Designing a minibinder against a DUF4347 protein

The target is a DUF4347 domain-containing protein from Trichocoleus.

Target sequence: MTATLQKAPAASLTFSASAASREIVFIDPAVTDYPDLVTGVRSGVEVVVLEAMADGVEQISSVLAQRHNLTAVHVVSHGSPGRVQLGTSELSLETIDRYSWELQAWAESLTNTAELLIYGCEVAKDDRGWVFVNMVHSLTGANVADSPLSRLTDSN

Starting binder sequence: MTLEELADYFEDEIYKNTNAVSFTIFPVRRGGRVNLAAYYVDDNGSRFFAILDDDLSIKTYKLERR

Folding the sequences together gives this model.
């Protein structure tokens, strides 16, 4: 009599939800040829182009607040070790304390194994980069890394 | 040294060698190792981060306003 242990419908629904990748990419319009990138993003990834004349961290936060169970957040931007340019703002070692509440709130939109992948810069490089990446990880819970664009454009 | 002992050493060195009035420590990963980093503010309101390396050396970087 194991039928009562068959809460499999809920487990099946959970498995179906986690089997479906929930990914979003934020593209800063300052990135060269960003319209080509928009068309090249693989299917299954939601695309959001940031407004150039508004705070990019706030824009990402507003969008993420309307999403749940994201498995990956992709960010395409200019930047440097420990610095990401997002609209009119930067997210960096210099500014991260100003955005700490926003970054902590991102965690509520992410799975506990979610990735935060940053493209087009060497954000994790050098002492500045690895401290920055660890601070973002501590605030968001996401696994933060640099990534090649093929991760975003290739089907697998 | 234990992580607690390293943290105490790191904090003592920062307060001894700077005019820090606040100190917040956190672990960071570097090449598969765990290091300690800190964010601190001095008595002029200037903000810094610092890294305690495996050899107990400390690198300190002033944070710029942006």
């Amino acid at each position: 009599m194991t039928a009562t242990l068959q809460k499999a419908p809920a487990a099946s629904l959970t498995f179906s939800a986690s089997a479906a990748s929930r990914e979003i990419v934020f593209i800063d319009p300052a990135v060269t040829d960003y319209p080509d990138l928009v068309t090249g993003v693989r299917s299954g990834v939601e695309v959001v182009v940031l407004e150039a004349m508004a705070d990019g961290v706030e824009q990402i936060s507003s969008v993420l607040a309307q999403r749940h169970n994201l498995t990956a957040v992709h960010v395409v931007s200019h930047g440097s070790p420990g610095r990401v340019q997002l609209g009119t703002s930067e997210l960096s070692l210099e500014t991260i304390d100003r955005y700490s509440w926003e970054l902590q709130a991102w965690a509520e939109s992410l799975t506990n194994t979610a990735e935060l992948l940053i493209y087009g810069c060497e954000v994790a490089k050098d002492d500045r980069g690895w401290v920055f990446v660890n601070m973002v990880h501590s605030l968001t819970g996401a696994n933060v890394a640099d990534s090649p664009l093929s991760r975003l454009t290739d089907s697998n | 040294m234990t992580l607690e002992e390293l943290a105490d050493y790191f904090e003592d060195e920062i307060y001894k060698n700077t005019n820090a009035v606040s100190f917040t420590i956190f672990p960071v990963r570097r090449g598969g190792r765990v290091n300690l980093a800190a964010y601190y503010v001095d008595d002029n309101g200037s903000r810094f981060f610092a890294i305690l390396d495996d050899d107990l050396s400390i690198k300190t970087y002033k944070l710029e306003r942006r």

The structures are all computed, and each statement about binding comes from a prediction of the interface, not from a measurement.

What happens when the binder takes R30W in its first strand together with R47N in its third? Predicted binding is weaker, and the starting sequence remains the working design. Binder R30 forms a salt bridge with target D127 and lies against W130, while binder R47 pairs with target D97 and hydrogen-bonds to the backbone of E94. The variant cannot be placed reliably on the target. Losing positive charge opposite these acidic residues is a plausible cause, though the two swaps cannot be judged separately.

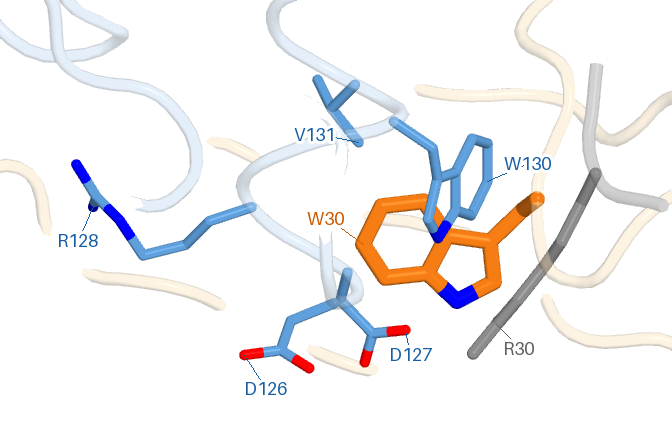
R30W near target D127, W130 and V131, with the variant laid onto the earlier pose, the old side chain in gray, the new one in orange and target residues in blue. These views use one predicted model apiece and draw its polar contacts as dashes; only those that persist from model to model count as bonds in the text.

How does E64I fare, in the loop near the binder's C-terminus? It is expected to reduce affinity and is dropped. The glutamate only grazes target E94, and with isoleucine the binding arrangement becomes uncertain. So faint a contact does not explain the loss.

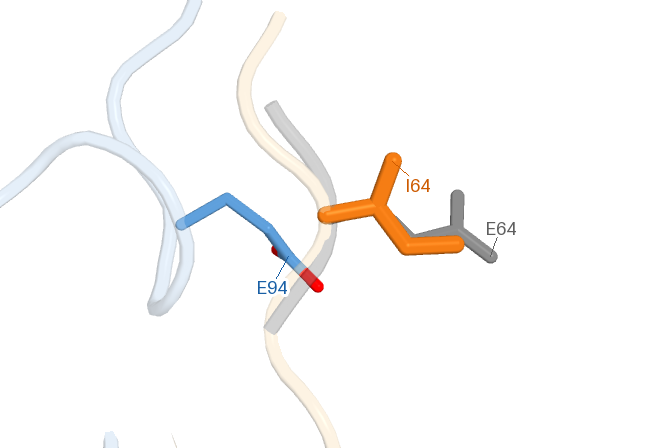
E64I beside target E94, with the variant laid onto the earlier pose.

What about T24Y, which puts an aromatic ring on the binder's first strand? Predicted binding is essentially unchanged, so threonine stays. In this design, neither side chain makes lasting contact with the target, and the extra bulk seems to go unused.

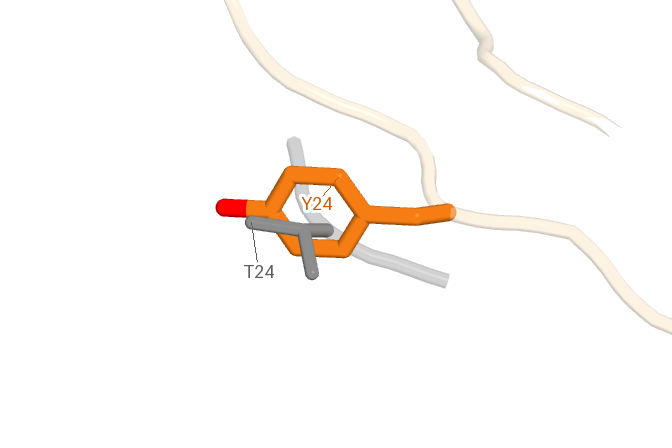
T24Y, with no target residue near enough to be drawn.

Further along that strand, what does V28S do? The swap is predicted to weaken binding and is set aside. Binder V28 rests against target W130 and N134, whereas the serine variant has no dependable pose. A hydroxyl may be a poor fit beside the tryptophan ring, since polar groups are costly to bury without a hydrogen-bonding partner.

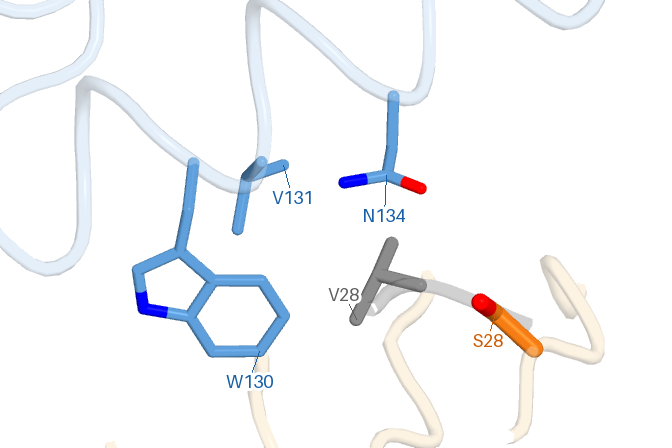
V28S near target W130, V131 and N134, with the variant laid onto the earlier pose.

Suppose the binder takes R29E in the first strand and A37I in the second: which way does it go? Predicted binding is stronger, and both swaps enter the working design. Binder R29 has a backbone hydrogen bond to target N134, while E29 has no consistent contact. Binder A37 makes no lasting contact either, but I37 reaches target W130 and V131. Nearby, binder F26 loses touch with target V131, and binder F49 with target R128. A branched hydrocarbon suits the nonpolar face of this target helix and could account for the gain, but neither swap is tested alone.

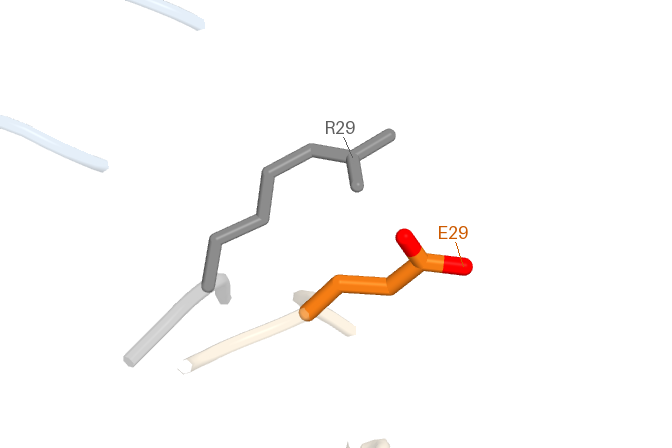
R29E, with the old binder laid onto the new pose and no target residue near enough to be drawn.

Does R66Q, at the very end of the binder, make a difference? Predicted binding stays about the same, and arginine is retained. It forms a salt bridge with target E90 and touches E94 and T95, but also sits close to the target's positive R83. Glutamine keeps the contacts with E94 and T95 while shedding both the attraction and the repulsion, which may roughly cancel.

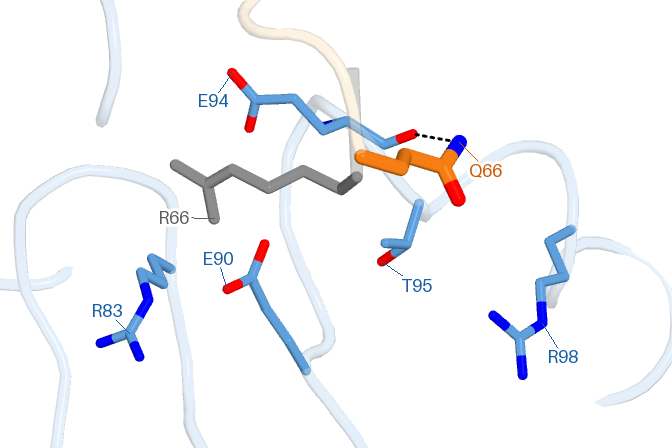
R66Q among target R83, E90, E94 and T95.

What follows from F49V in the binder's third strand? This swap is expected to hurt, so phenylalanine stays. Its ring lies across target L93, V131 and M135, and with valine the model finds no convincing placement. Valine is hydrophobic too, but it is probably too short to cover a patch running from a target loop to the neighboring helix.

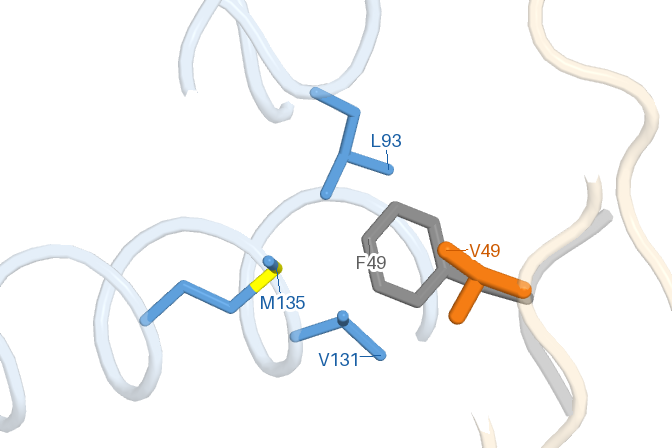
F49V with target L93, V131 and M135.

How do K59Y and Y61H perform together in the binder's fourth strand? Predicted binding is reduced, and the pair is discarded. Both original residues engage target D127, the lysine through a salt bridge and the tyrosine through a hydrogen bond and close packing. The variant's position on the target is uncertain. Removing the charge at 59 and shortening the donor at 61 may leave the aspartate poorly partnered, although either swap could be responsible.

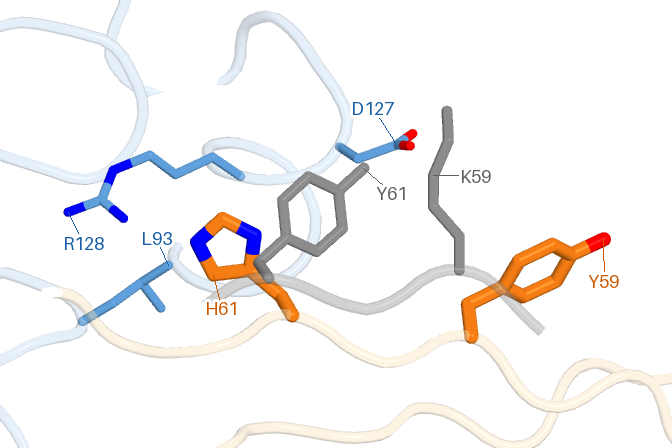
K59Y and Y61H with target L93, D127 and R128.

Does reversing a charge on the binder's helix, with E11R, matter? Predicted binding hardly moves, and the working design keeps E11. Neither residue settles against the target, which suggests that this position is outside the binding surface.

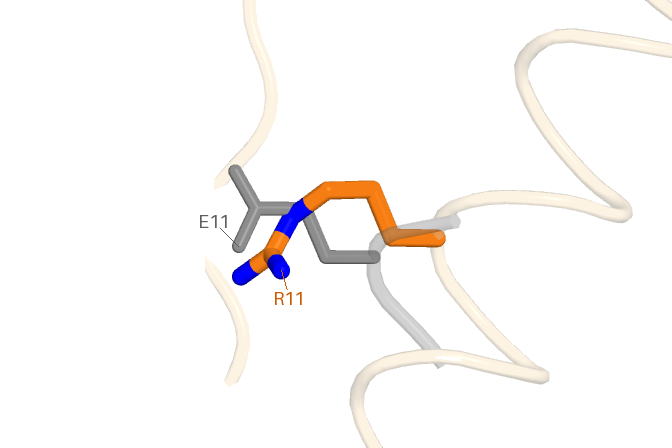
E11R, with no target residue close enough to show.

And what of R33K in the binder's second strand? It is expected to leave affinity much as it is, and it is not adopted. The positive charge is preserved, and neither side chain has a regular partner on the target.

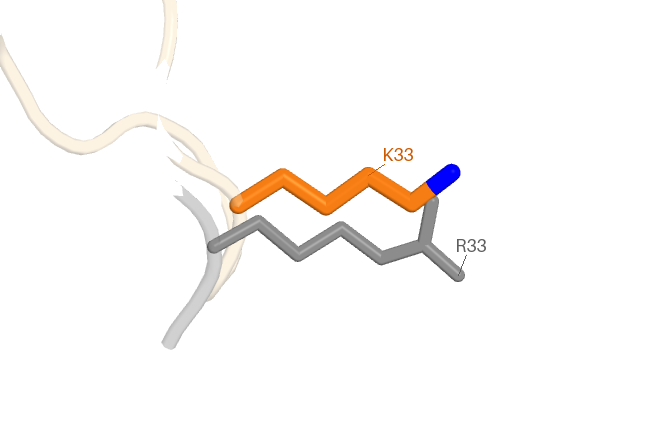
R33K, with no target residue within drawing range.

What comes of combining Y61R in the fourth strand with R66F at the binder's tip? Predicted binding is far weaker, and neither swap is kept. Binder Y61 packs and hydrogen-bonds against target D127, and binder R66 pairs with target E90, but the variant yields no trustworthy pose. Arginine at 61 could in principle pair with D127, yet the target's R128 is next door, and phenylalanine at 66 faces largely polar surroundings. Since R66Q is tolerated, losing that charge alone seems an unlikely explanation. Both failed pairs involving Y61 point toward the tyrosine without isolating it.

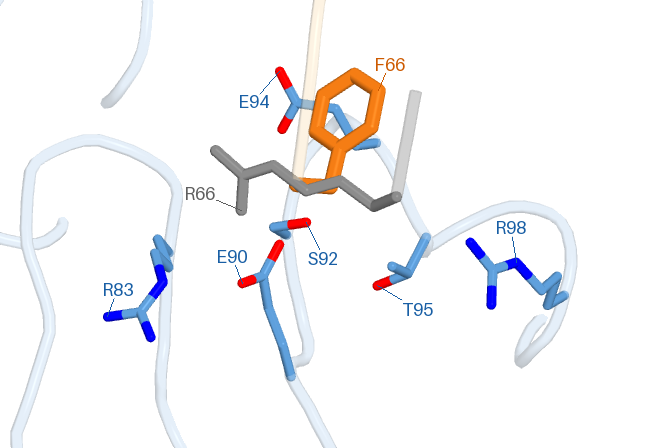
R66F near target R83, E90, E94 and T95, with the variant laid onto the earlier pose.

What if V28G removes a side chain from the binder's first strand altogether? Predicted binding is improved, and G28 joins the working design. Glycine only brushes target W130 and N134, where valine lies against them, but neighboring binder E29 gains a backbone hydrogen bond to W130. Glycine's small size and flexibility may let the strand settle into that bond. Serine offers less backbone freedom and adds a polar group, which could explain its different result, though it was tested before R29E and A37I.

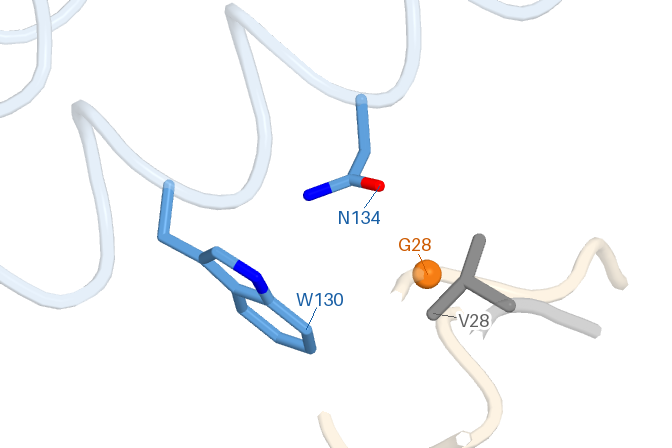
V28G beside target W130 and N134.

Where does N35T, in the binder's second strand, lead? There is no appreciable change in predicted binding, so asparagine remains. Both residues touch target W130, and one small polar side chain apparently serves about as well as another against that ring.

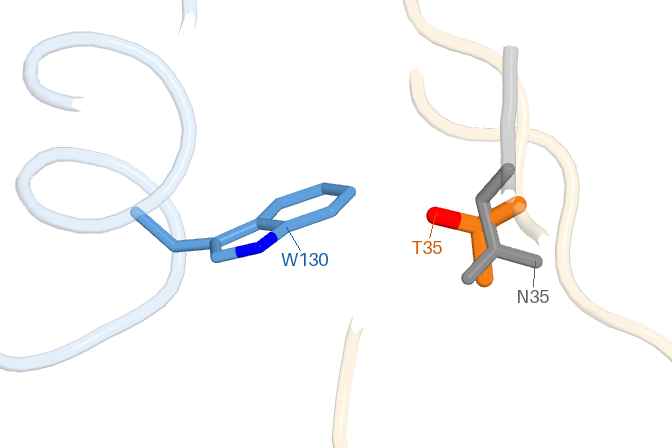
N35T next to target W130.

How much does I51V, in the binder's third strand, matter? It is predicted to weaken binding, and isoleucine is kept. Binder I51 fits against target D127, W130 and V131, but valine reaches only W130. Although the two differ by a single carbon, that extra length appears necessary to fill the space along the target helix.

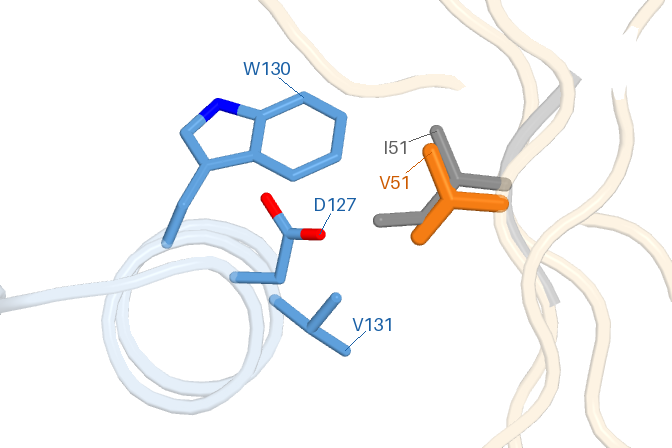
I51V with target D127, W130 and V131.

What does T24Y do in the present working design? This time it is expected to enhance affinity, and it is carried forward. Threonine has no lasting contact, whereas the tyrosine now lies against target M135, S138 and L139 and hydrogen-bonds to S138. Binder F26 also gains contact with target S138, and binder Y39 with target D97 and M135. In exchange, binder N35 slips away from target W130, and binder R47 loses its hydrogen bond to the target's E94 backbone. The swaps accepted since the earlier attempt, R29E, A37I and V28G, may have shifted the binder enough for the ring to reach. A neutral swap can be worth revisiting once its surroundings change.

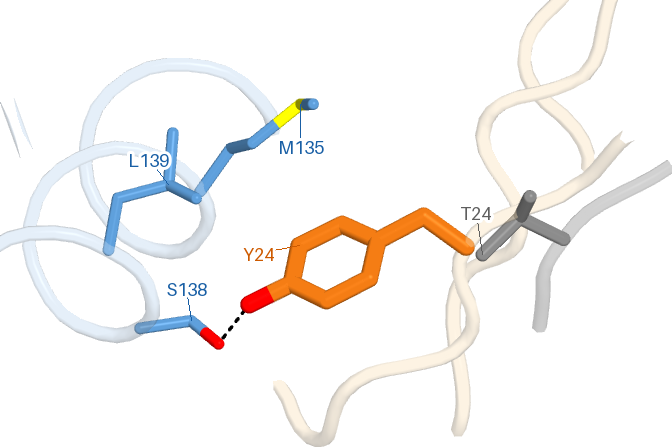
T24Y with target M135, S138 and L139.

How does the binder respond to Y39H in its second strand? Predicted binding is much weaker, so tyrosine stays. Binder Y39 hydrogen-bonds to the backbone of target L93 and nestles against L93, I96, D97 and M135. Histidine keeps only M135, and binder Y24 also loses its packing and hydrogen bond with target S138. The shorter, more polar ring seems unable to span the site, and the disturbance spreads to the adjacent strand.

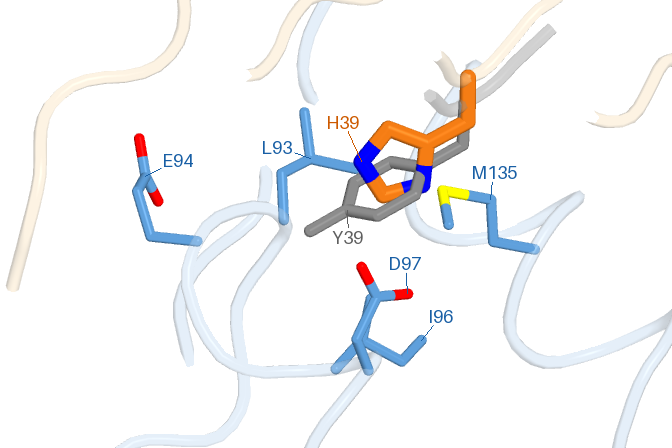
Y39H among target L93, I96, D97 and M135.

What is the effect of N35Y on the same strand? Predicted binding is stronger, and Y35 becomes part of the working design. By now the asparagine scarcely reaches target W130, while tyrosine rests against it. A broad aromatic ring probably offers the tryptophan more surface than asparagine or threonine can.

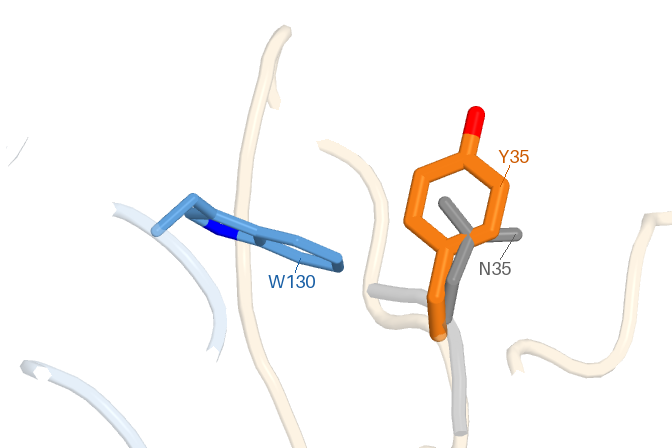
N35Y next to target W130.

What happens with R47Q in the binder's third strand? The swap is expected to reduce affinity, and arginine is retained. Binder R47 lies against target D97 and forms a salt bridge with it. Glutamine instead touches target E94 and hydrogen-bonds to its backbone, while binder Y39 loses its hydrogen bond to target L93 and its packing with L93 and I96. The new bond apparently cannot make up for those losses. This fits the earlier variant containing R47N, which also removes the charge opposite D97.

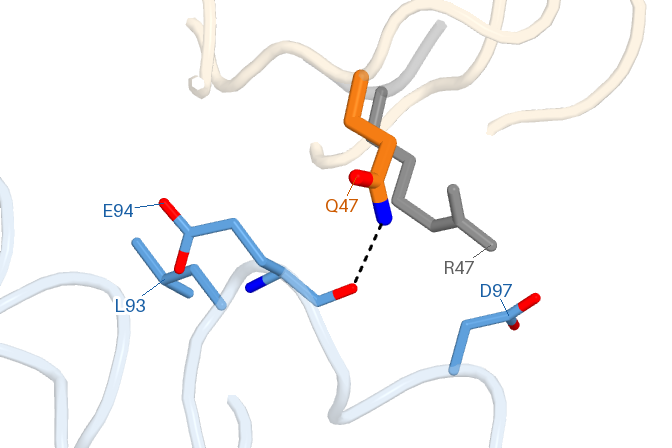
R47Q with target L93, E94 and D97.

The best design overall carries T24Y, V28G, R29E, N35Y and A37I. Its interface is modelled with confidence, and its predicted binding is far stronger than that of the starting binder.

Final binder sequence: MTLEELADYFEDEIYKNTNAVSFYIFPGERGGRVYLIAYYVDDNGSRFFAILDDDLSIKTYKLERR

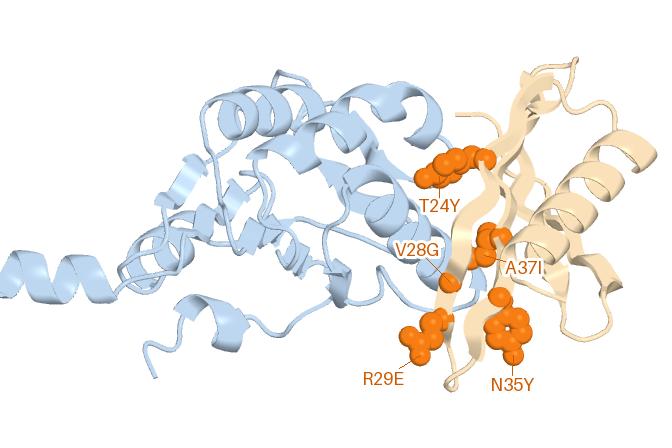
The final complex, with the target in pale blue, the binder in pale orange and the side chains that differ from the start as orange spheres.

For this target, the predictions favor a binder sheet that lays large nonpolar and aromatic side chains along the helix from D127 to L139 and across to L93. On the binder, Y39 and F49 bridge those regions, I37 and I51 cover target W130 and V131, and Y35 adds a ring against W130. Binder Y24 and F26 extend the interface toward target M135 and S138. Glycine is favored at binder position 28, apparently because it lets the backbone at 29 bond to target W130.

Around this core, the predictions favor partners for the target's acidic residues, most clearly binder R47 opposite D97. Binder R30 and Y61 engage target D127, though their evidence comes only from paired swaps. Binder positions 11 and 33 tolerate the swaps tried, and position 66 accepts glutamine. The changes to avoid, by these predictions, are smaller side chains at 39, 49 and 51, a neutral amide at 47, serine at 28 and, for reasons the contacts leave unclear, isoleucine at 64.